A surface crowded with arginines poses a double problem: a binder must accommodate long, positively charged side chains while also covering the nonpolar groups between them. This site on the nucleoside-triphosphatase THEP1 from Methanopyrus kandleri is such a surface, and the starting binder was a helical miniprotein of 73 residues. All structures and outcomes here came from a structure prediction model rather than from measurement, so real binding may differ.

Target sequence: MPHNVVLTGRPGIGKTTVCLKVRNVLEEEGYTVGGIYCPEIREGGRRIGFEIVDLTEGDRYLLAREGASGPRVGRYGVFVDNLERAAESIERAVKRTDVVIVDEVGPMELKSNAFVDAVRRAADAHTPAIFVVHERSRHPVVVDLREERPDVVRFRVTLSNRDELSDRILEHVLEWLEER

Starting binder: MTLKEAIKKFSDEAYDRFEDKVEEEIKDPEKLDEFYYVLADVDDEAEVEELWENLSEETYKELIKEYKKVIKR

A model of the two together, with the target as the first chain:
Amino acid sequence: MPHNVVLTGRPGIGKTTVCLKVRNVLEEEGYTVGGIYCPEIREGGRRIGFEIVDLTEGDRYLLAREGASGPRVGRYGVFVDNLERAAESIERAVKRTDVVIVDEVGPMELKSNAFVDAVRRAADAHTPAIFVVHERSRHPVVVDLREERPDVVRFRVTLSNRDELSDRILEHVLEWLEER
Amino acid sequence: MTLKEAIKKFSDEAYDRFEDKVEEEIKDPEKLDEFYYVLADVDDEAEVEELWENLSEETYKELIKEYKKVIKR
Repeated sequence: MPHNVVLTGRPGIGKTTVCLKVRNVLEEEGYTVGGIYCPEIREGGRRIGFEIVDLTEGDRYLLAREGASGPRVGRYGVFVDNLERAAESIERAVKRTDVVIVDEVGPMELKSNAFVDAVRRAADAHTPAIFVVHERSRHPVVVDLREERPDVVRFRVTLSNRDELSDRILEHVLEWLEER
Repeated sequence: MTLKEAIKKFSDEAYDRFEDKVEEEIKDPEKLDEFYYVLADVDDEAEVEELWENLSEETYKELIKEYKKVIKR
């Protein structure tokens, strides 16, 4: 029986917006939502990096920043220790919240083995989970989520469906929550 | 079209058109994923220029030609 939703789609198509709409409805229904999402940081209109936001606690901390040391993706150095903190947030959310969102499982996040392990554990758990993954990633954990696992409902976000996808995702997630 | 809009349009067009050529040149799956991640969401002209670090000079010149056509519109 599936307990996972996986979202793919072109960068900038609205995957985070879909996730946050789902979160808002779930919270209005009285469910708790945990996990993380990773918004951009800008100074004067210029993107200088990305942060991690804990959806339960509201904490914000750096994912990556231009000029930072650590492994690079593009011009951004990745704060791998902070991804281990994000992995802990995911693992706590699996145990303590009704639904877990991981937005996203991408090249920066994949620099941390702890993060990869947390994603696998979240997908294996019975707690309903929503993952955003990159459309063209070849990383084994992403290929598993995007293409291989039998316990996943998969949606590709497009311009034509993005306004309706939150409702479709909610149909699945609410059904799973009610069957617990 | 604003410069920000033109950069986004370039990023989208290049993402679709250069796949075969990029895959011939970048064999490491992690590096290839990183390249596509950067290409798909280019924020400014500095990021366009940084794409060449992983490509042959010829493929980079093709990308830059395409970028210049898009921003002229």

Each trial placed several mutations in the binder and was compared with the running best.

## Trial 1: positions 8, 23 and 34

The first mutations were p.Lys8Glu, p.Glu23Asp and p.Glu34Gln. Binder Lys8 grazed target Pro11, Glu23 formed a salt bridge with target Arg138, and Glu34 lay against target Val73 while pairing with Lys111.

Predicted binding was weaker, and the starting design was kept. No reliable placement of the binder emerged, so contacts could not explain the loss.

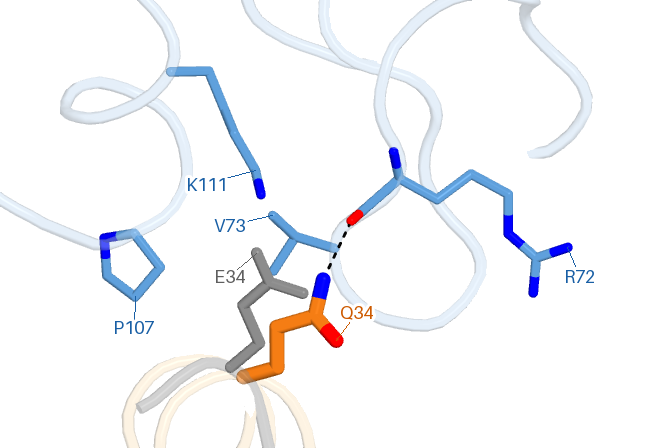
The p.Glu34Gln site with target Arg72, Val73, Pro107 and Lys111, showing the old side chain in gray, the new one in orange and target residues in blue. Throughout, dashed lines are the polar contacts of just the one model drawn; a bond that most other predictions lack is treated as absent in the text.

## Trial 2: positions 34, 37 and 41

Helix 3 received p.Glu34Gln, p.Tyr37Phe and p.Asp41Asn. Glu34 had touched target Val73 and Lys111, and Tyr37 target Val73 and Pro107. Asp41 paired with target Arg47 but also sat near the target's negatively charged Glu40.

This design became the running best, with stronger predicted binding. Phe37 additionally reached target Phe50, Met108 and His134, Gln34 hydrogen-bonded to target Lys111, and Asn41 kept a backbone hydrogen bond to target Arg47. Broader nonpolar packing and relief of charge repulsion may both have helped.

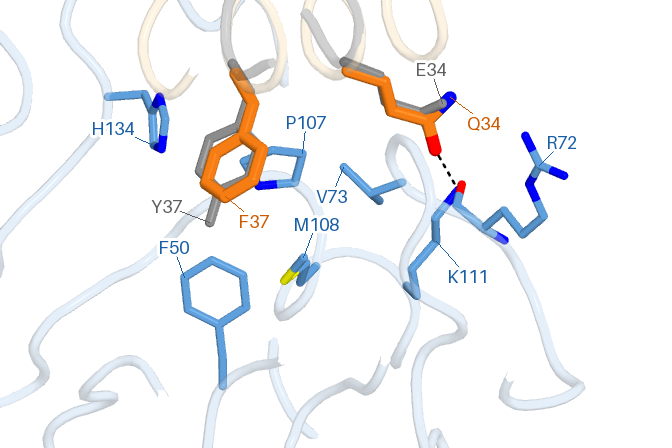
The p.Tyr37Phe and p.Glu34Gln sites among target Phe50, Val73, Pro107, Met108, Lys111 and His134.

## Trial 3: positions 7, 23, 42 and 48

This trial combined p.Ile7Val, p.Glu23Asp, p.Val42Gly and p.Val48Phe. Of the original residues, only Glu23 had a lasting partner, target Arg138.

Predicted binding became much weaker, and the set was dropped. The complex was too uncertain to interpret, although a flexible glycine in a loop or a bulky ring in helix 4 might have disturbed the binder's own fold.

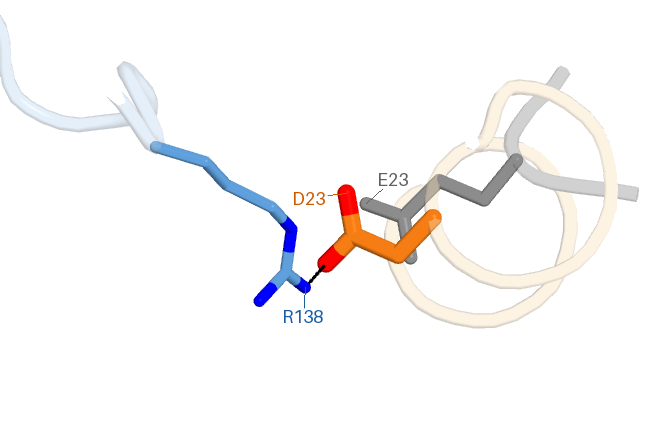
The p.Glu23Asp site beside target Arg138.

## Trial 4: positions 19, 23 and 46

Next came p.Glu19Ala, p.Glu23Asp and p.Ala46Asp. In helix 2, Glu19 and Glu23 formed salt bridges with target Arg136 and Arg138, respectively. Ala46 in helix 4 only brushed target Arg75.

The result was stronger predicted binding, and all three were carried forward. Ala19 still rested against target Arg136, while Asp23 took over the salt bridge to it and made a backbone hydrogen bond to target Arg138. Asp46 remained peripheral, and binder Tyr15 gained contacts with target Pro11 and Glu135. The shorter side chains may have let helix 2 settle better against this target loop.

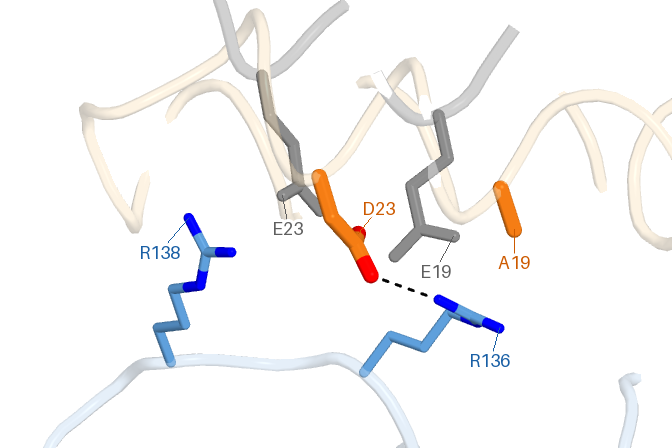
The p.Glu23Asp and p.Glu19Ala sites with target Arg136 and Arg138.

## Trial 5: positions 32, 33, 37 and 43

The mutations were p.Leu32Trp, p.Asp33Thr, p.Phe37Val and p.Asp43Trp. Leu32 leaned on target Arg138, Asp33 hydrogen-bonded to target Ser137, Phe37 covered the nonpolar patch around target Val73, and Asp43 paired with target Arg42.

Binding was predicted to be far weaker, leaving the running best in place. The model found no convincing arrangement. Losing an aromatic ring and two acids while adding two tryptophans offered several possible causes.

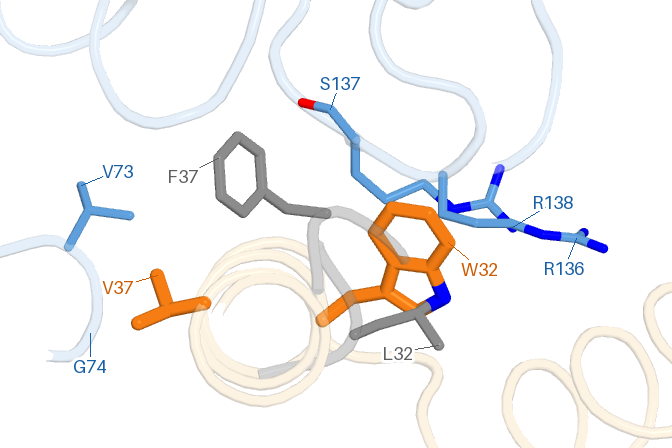
The p.Phe37Val and p.Leu32Trp sites near target Val73, Gly74, Ser137 and Arg138, with the old binder overlaid on the new pose.

## Trial 6: positions 7, 8 and 72

Here p.Ile7Val and p.Lys8Glu in helix 1 accompanied p.Lys72Gly near the C-terminus. None of the replaced residues touched the target consistently.

Weaker predicted binding ruled the set out. Val7 made a backbone hydrogen bond to target Arg10 and Glu8 met target Gly12, while binder Lys4 and Asp12 lost hydrogen bonds to target Gly45 and Arg10. These exchanges did not clearly account for the decline.

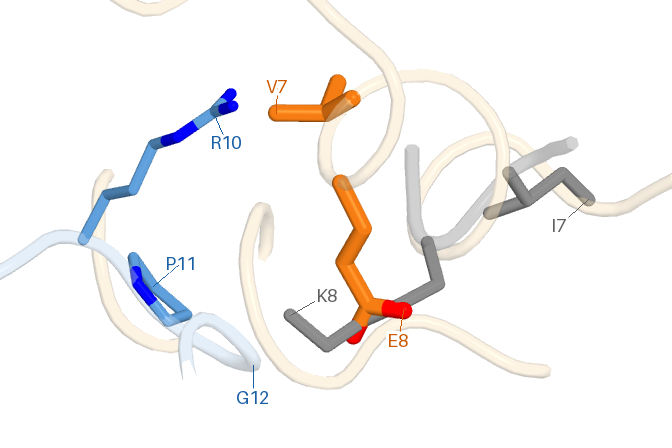
The p.Lys8Glu and p.Ile7Val sites by target Arg10, Pro11 and Gly12, with the old binder superimposed on the new pose.

## Trial 7: positions 23, 37 and 41

Three starting residues returned through p.Asp23Glu, p.Phe37Tyr and p.Asn41Asp. Asp23 had engaged target Arg136 and Arg138, Phe37 the nonpolar patch, and Asn41 target Arg47.

Predicted binding was much weaker, so the reversions were discarded. The binder shifted, with Tyr37 still on the patch. Glu23 formed salt bridges with target Arg136 and Arg138, and Asp41 with target Arg42 and Arg47. However, Asp41 again approached target Glu40, and that repulsion or the shift may have outweighed the added ion pairs.

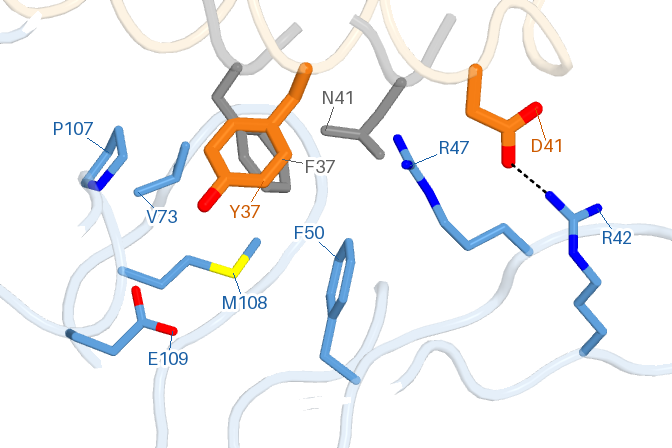
The p.Phe37Tyr and p.Asn41Asp sites with target Arg42, Arg47, Phe50, Val73 and Met108.

## Trial 8: positions 32, 36 and 46

This set comprised p.Leu32Asn, p.Tyr36Gln and p.Asp46Trp. Leu32 lay against target Arg138 and Tyr36 against target His134 and Arg136, whereas Asp46 hardly reached target Arg75.

The design was set aside with far weaker predicted binding and no dependable binding geometry. Leucine and aromatic rings can cover an arginine's aliphatic stem or flat head, a job the amides perhaps did poorly, though the tryptophan could also have contributed.

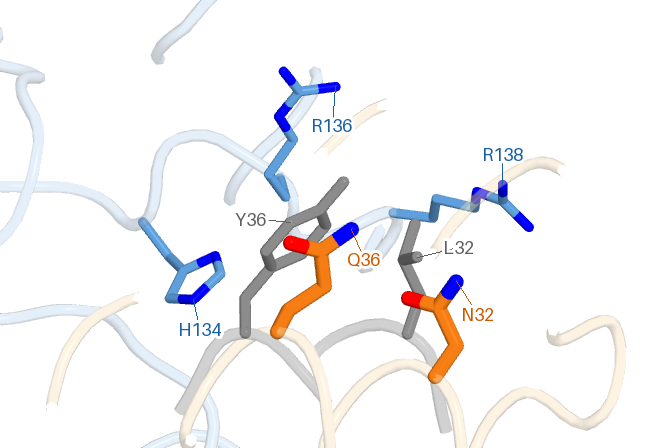
The p.Tyr36Gln and p.Leu32Asn sites with target His134, Arg136 and Arg138.

## Trial 9: positions 12, 19 and 37

The binder received p.Asp12Gln, p.Ala19Gln and p.Phe37Tyr. Asp12 had a salt bridge with target Arg10, Ala19 touched target Arg136, and Phe37 contacted target Phe50, Val73, Tyr76, Pro107 and Met108.

Predicted binding was essentially unchanged, and the running best stayed. Gln12 kept only a backbone hydrogen bond, and Tyr37 touched just target Val73 and Pro107. Meanwhile target Arg136 gained a hydrogen bond from binder Gln19 and a salt bridge from binder Asp16, which possibly compensated. Tyrosine at position 37 thus appeared tolerable in this setting.

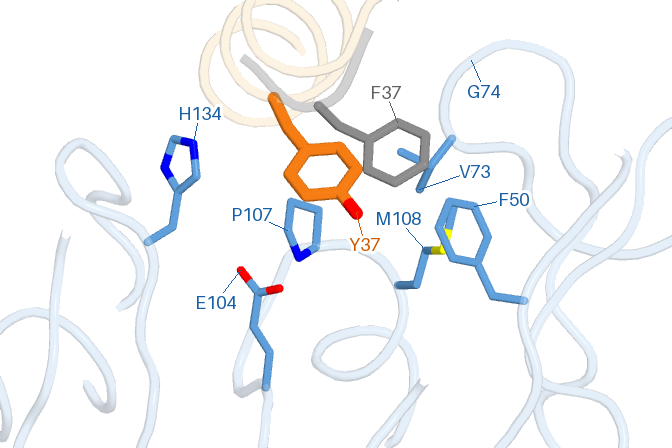
The p.Phe37Tyr site among target Phe50, Val73, Pro107, Met108 and His134.

## Trial 10: positions 23, 27 and 40

The mutations p.Asp23Glu, p.Lys27Tyr and p.Ala40Met were made together. Asp23 linked target Arg136 and Arg138, Lys27 skimmed the latter from a binder loop, and Ala40 sat against target Pro11.

They gave much weaker predicted binding and were not kept. The binder could not be placed with confidence. Methionine may have been too large for the space alanine occupied, but its effect was not isolated.

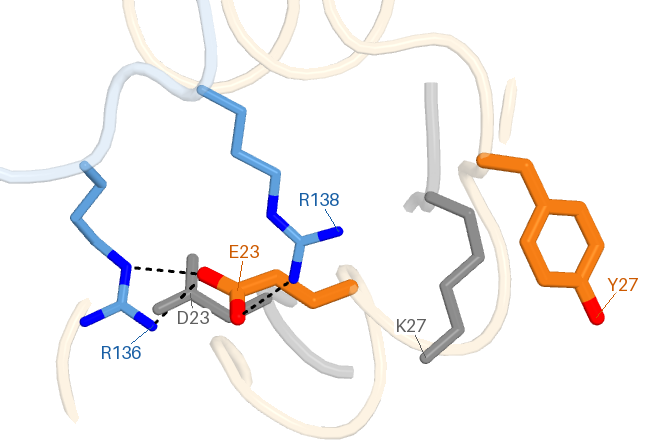
The p.Asp23Glu and p.Lys27Tyr sites near target Arg136 and Arg138.

## Trial 11: positions 26, 43 and 44

Binder loops were altered by p.Ile26Tyr, p.Asp43Glu and p.Asp44Trp. Ile26 made a backbone hydrogen bond to target Arg138. Asp43 engaged target Arg42 and the backbone of Arg47, and Asp44 paired with target Arg46.

The prediction was for far weaker binding, and the running best stood. No trustworthy complex was available to inspect. Lengthening one acid and removing its neighbour plausibly spoiled the match to these strand arginines.

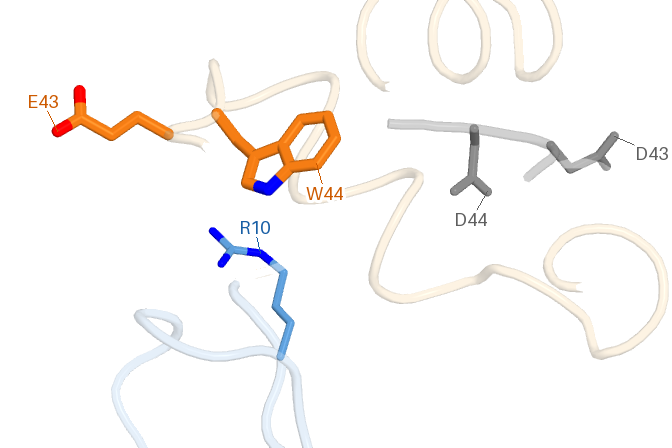
The p.Asp43Glu and p.Asp44Trp sites with target Arg10, the old binder being overlaid on the new pose.

## Trial 12: positions 8, 55, 63 and 72

This trial joined p.Lys8Glu and p.Lys72Gly with p.Leu55Ile in a loop and p.Leu63Phe in helix 5. None of the old residues had a persistent target contact.

Predicted binding was stronger, making this the running best. Glu8 lay against target Gly12, and binder Ile7 and Phe10 gained backbone hydrogen bonds to target Arg10. The other three new residues had no lasting target partner. Trial 6 shared Glu8, Gly72 and similar contacts, so the difference probably lay in keeping Ile7 or adding Ile55 and Phe63, perhaps through packing within the binder.

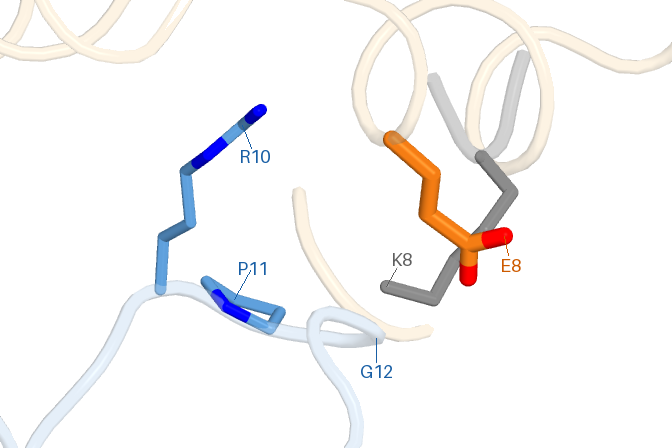
The p.Lys8Glu site by target Arg10, Pro11 and Gly12, with the old binder superimposed on the new pose.

## Trial 13: positions 27, 32 and 37

The set was p.Lys27Trp, p.Leu32Gln and p.Phe37Leu. The Lys27 backbone and Leu32 both met target Arg138, while Phe37 spanned target Phe50, Val73, Gly74, Tyr76 and Met108.

Much weaker predicted binding followed, and nothing was retained. Trp27 and Gln32 preserved the arginine contacts, with Gln32 adding a hydrogen bond, but Leu37 reached only target Val73 and Met108. Binder Asp33 also lost its hydrogen bond to target Ser137. Poorer coverage of the patch was a likely contributor.

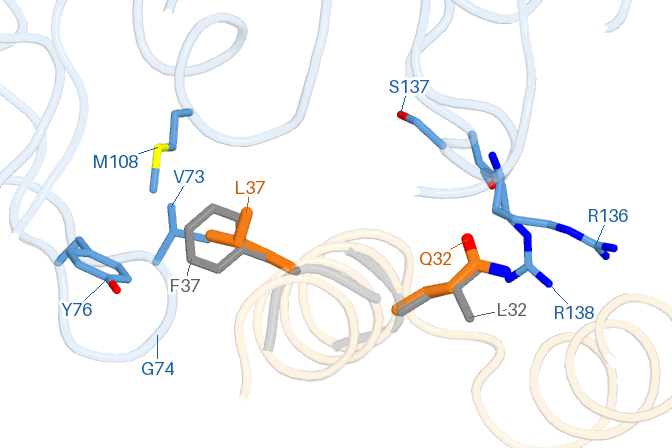
The p.Phe37Leu and p.Leu32Gln sites with target Val73, Tyr76, Met108, Ser137 and Arg138.

## Trial 14: positions 4, 33, 34 and 37

Here the mutations were p.Lys4Gln, p.Asp33Phe, p.Gln34Asn and p.Phe37Leu. Lys4 sat near the like charge of target Arg47. Asp33 hydrogen-bonded to target Ser137, Gln34 to the backbone of target Arg72 and Gly74, and Phe37 covered the patch.

Predicted binding came out far weaker, and the running best was kept. Gln4 made no consistent contact, Phe33 met target Val73, Pro107 and His134, Asn34 touched target Gly74, and Leu37 packed against target Phe50 and Tyr76. The new ring apparently could not make up for the lost hydrogen bonds and reduced packing at position 37.

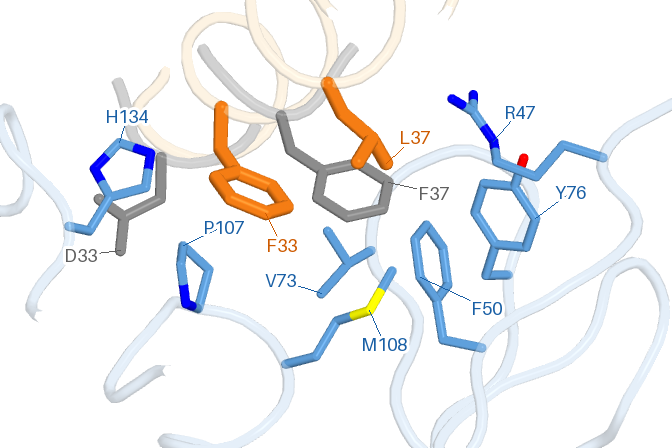
The p.Phe37Leu and p.Asp33Phe sites among target Phe50, Val73, Tyr76, Pro107 and His134.

## The resulting design and what the target favors

The best design came from trial 12. It carried p.Glu34Gln, p.Tyr37Phe and p.Asp41Asn from trial 2; p.Glu19Ala, p.Glu23Asp and p.Ala46Asp from trial 4; and its own p.Lys8Glu, p.Leu55Ile, p.Leu63Phe and p.Lys72Gly. Predicted binding was far stronger than at the start, although confidence in the modelled interface was only moderate.

Final binder: MTLKEAIEKFSDEAYDRFADKVDEEIKDPEKLDQFYFVLANVDDEDEVEELWENISEETYKEFIKEYKKVIGR

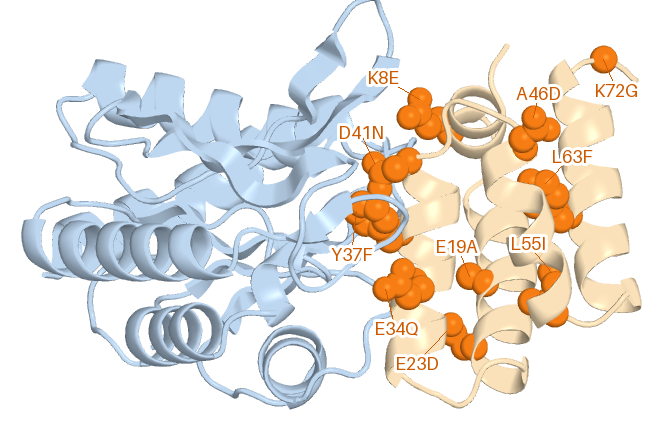
The whole final complex, with the target in pale blue, the binder in pale orange and side chains that differ from the start as orange spheres.

The predictions favored an aromatic ring at binder position 37, with phenylalanine covering the target's Phe50, Val73, Tyr76 and Met108. Around it they favored polar binder residues: Asp33 for target Ser137, Gln34 for the backbone flanking target Val73, and neutral Asn41 near target Glu40. Acids at binder positions 12, 23 and 43 met target Arg10, Arg136 and Arg42, respectively, while binder Ala19, Leu32 and Tyr36 supplied packing against target Arg136 and Arg138.

Designs fared worse in the predictions when they included an aliphatic residue at binder position 37, amides at 32 or 36, or extra bulk at 33, 40, 43 or 44. Because mutations always came in groups, these are inferred preferences. Overall, the modelled site favored an aromatic centre ringed by well-placed acids and amides, and extra salt bridges did not guarantee a gain.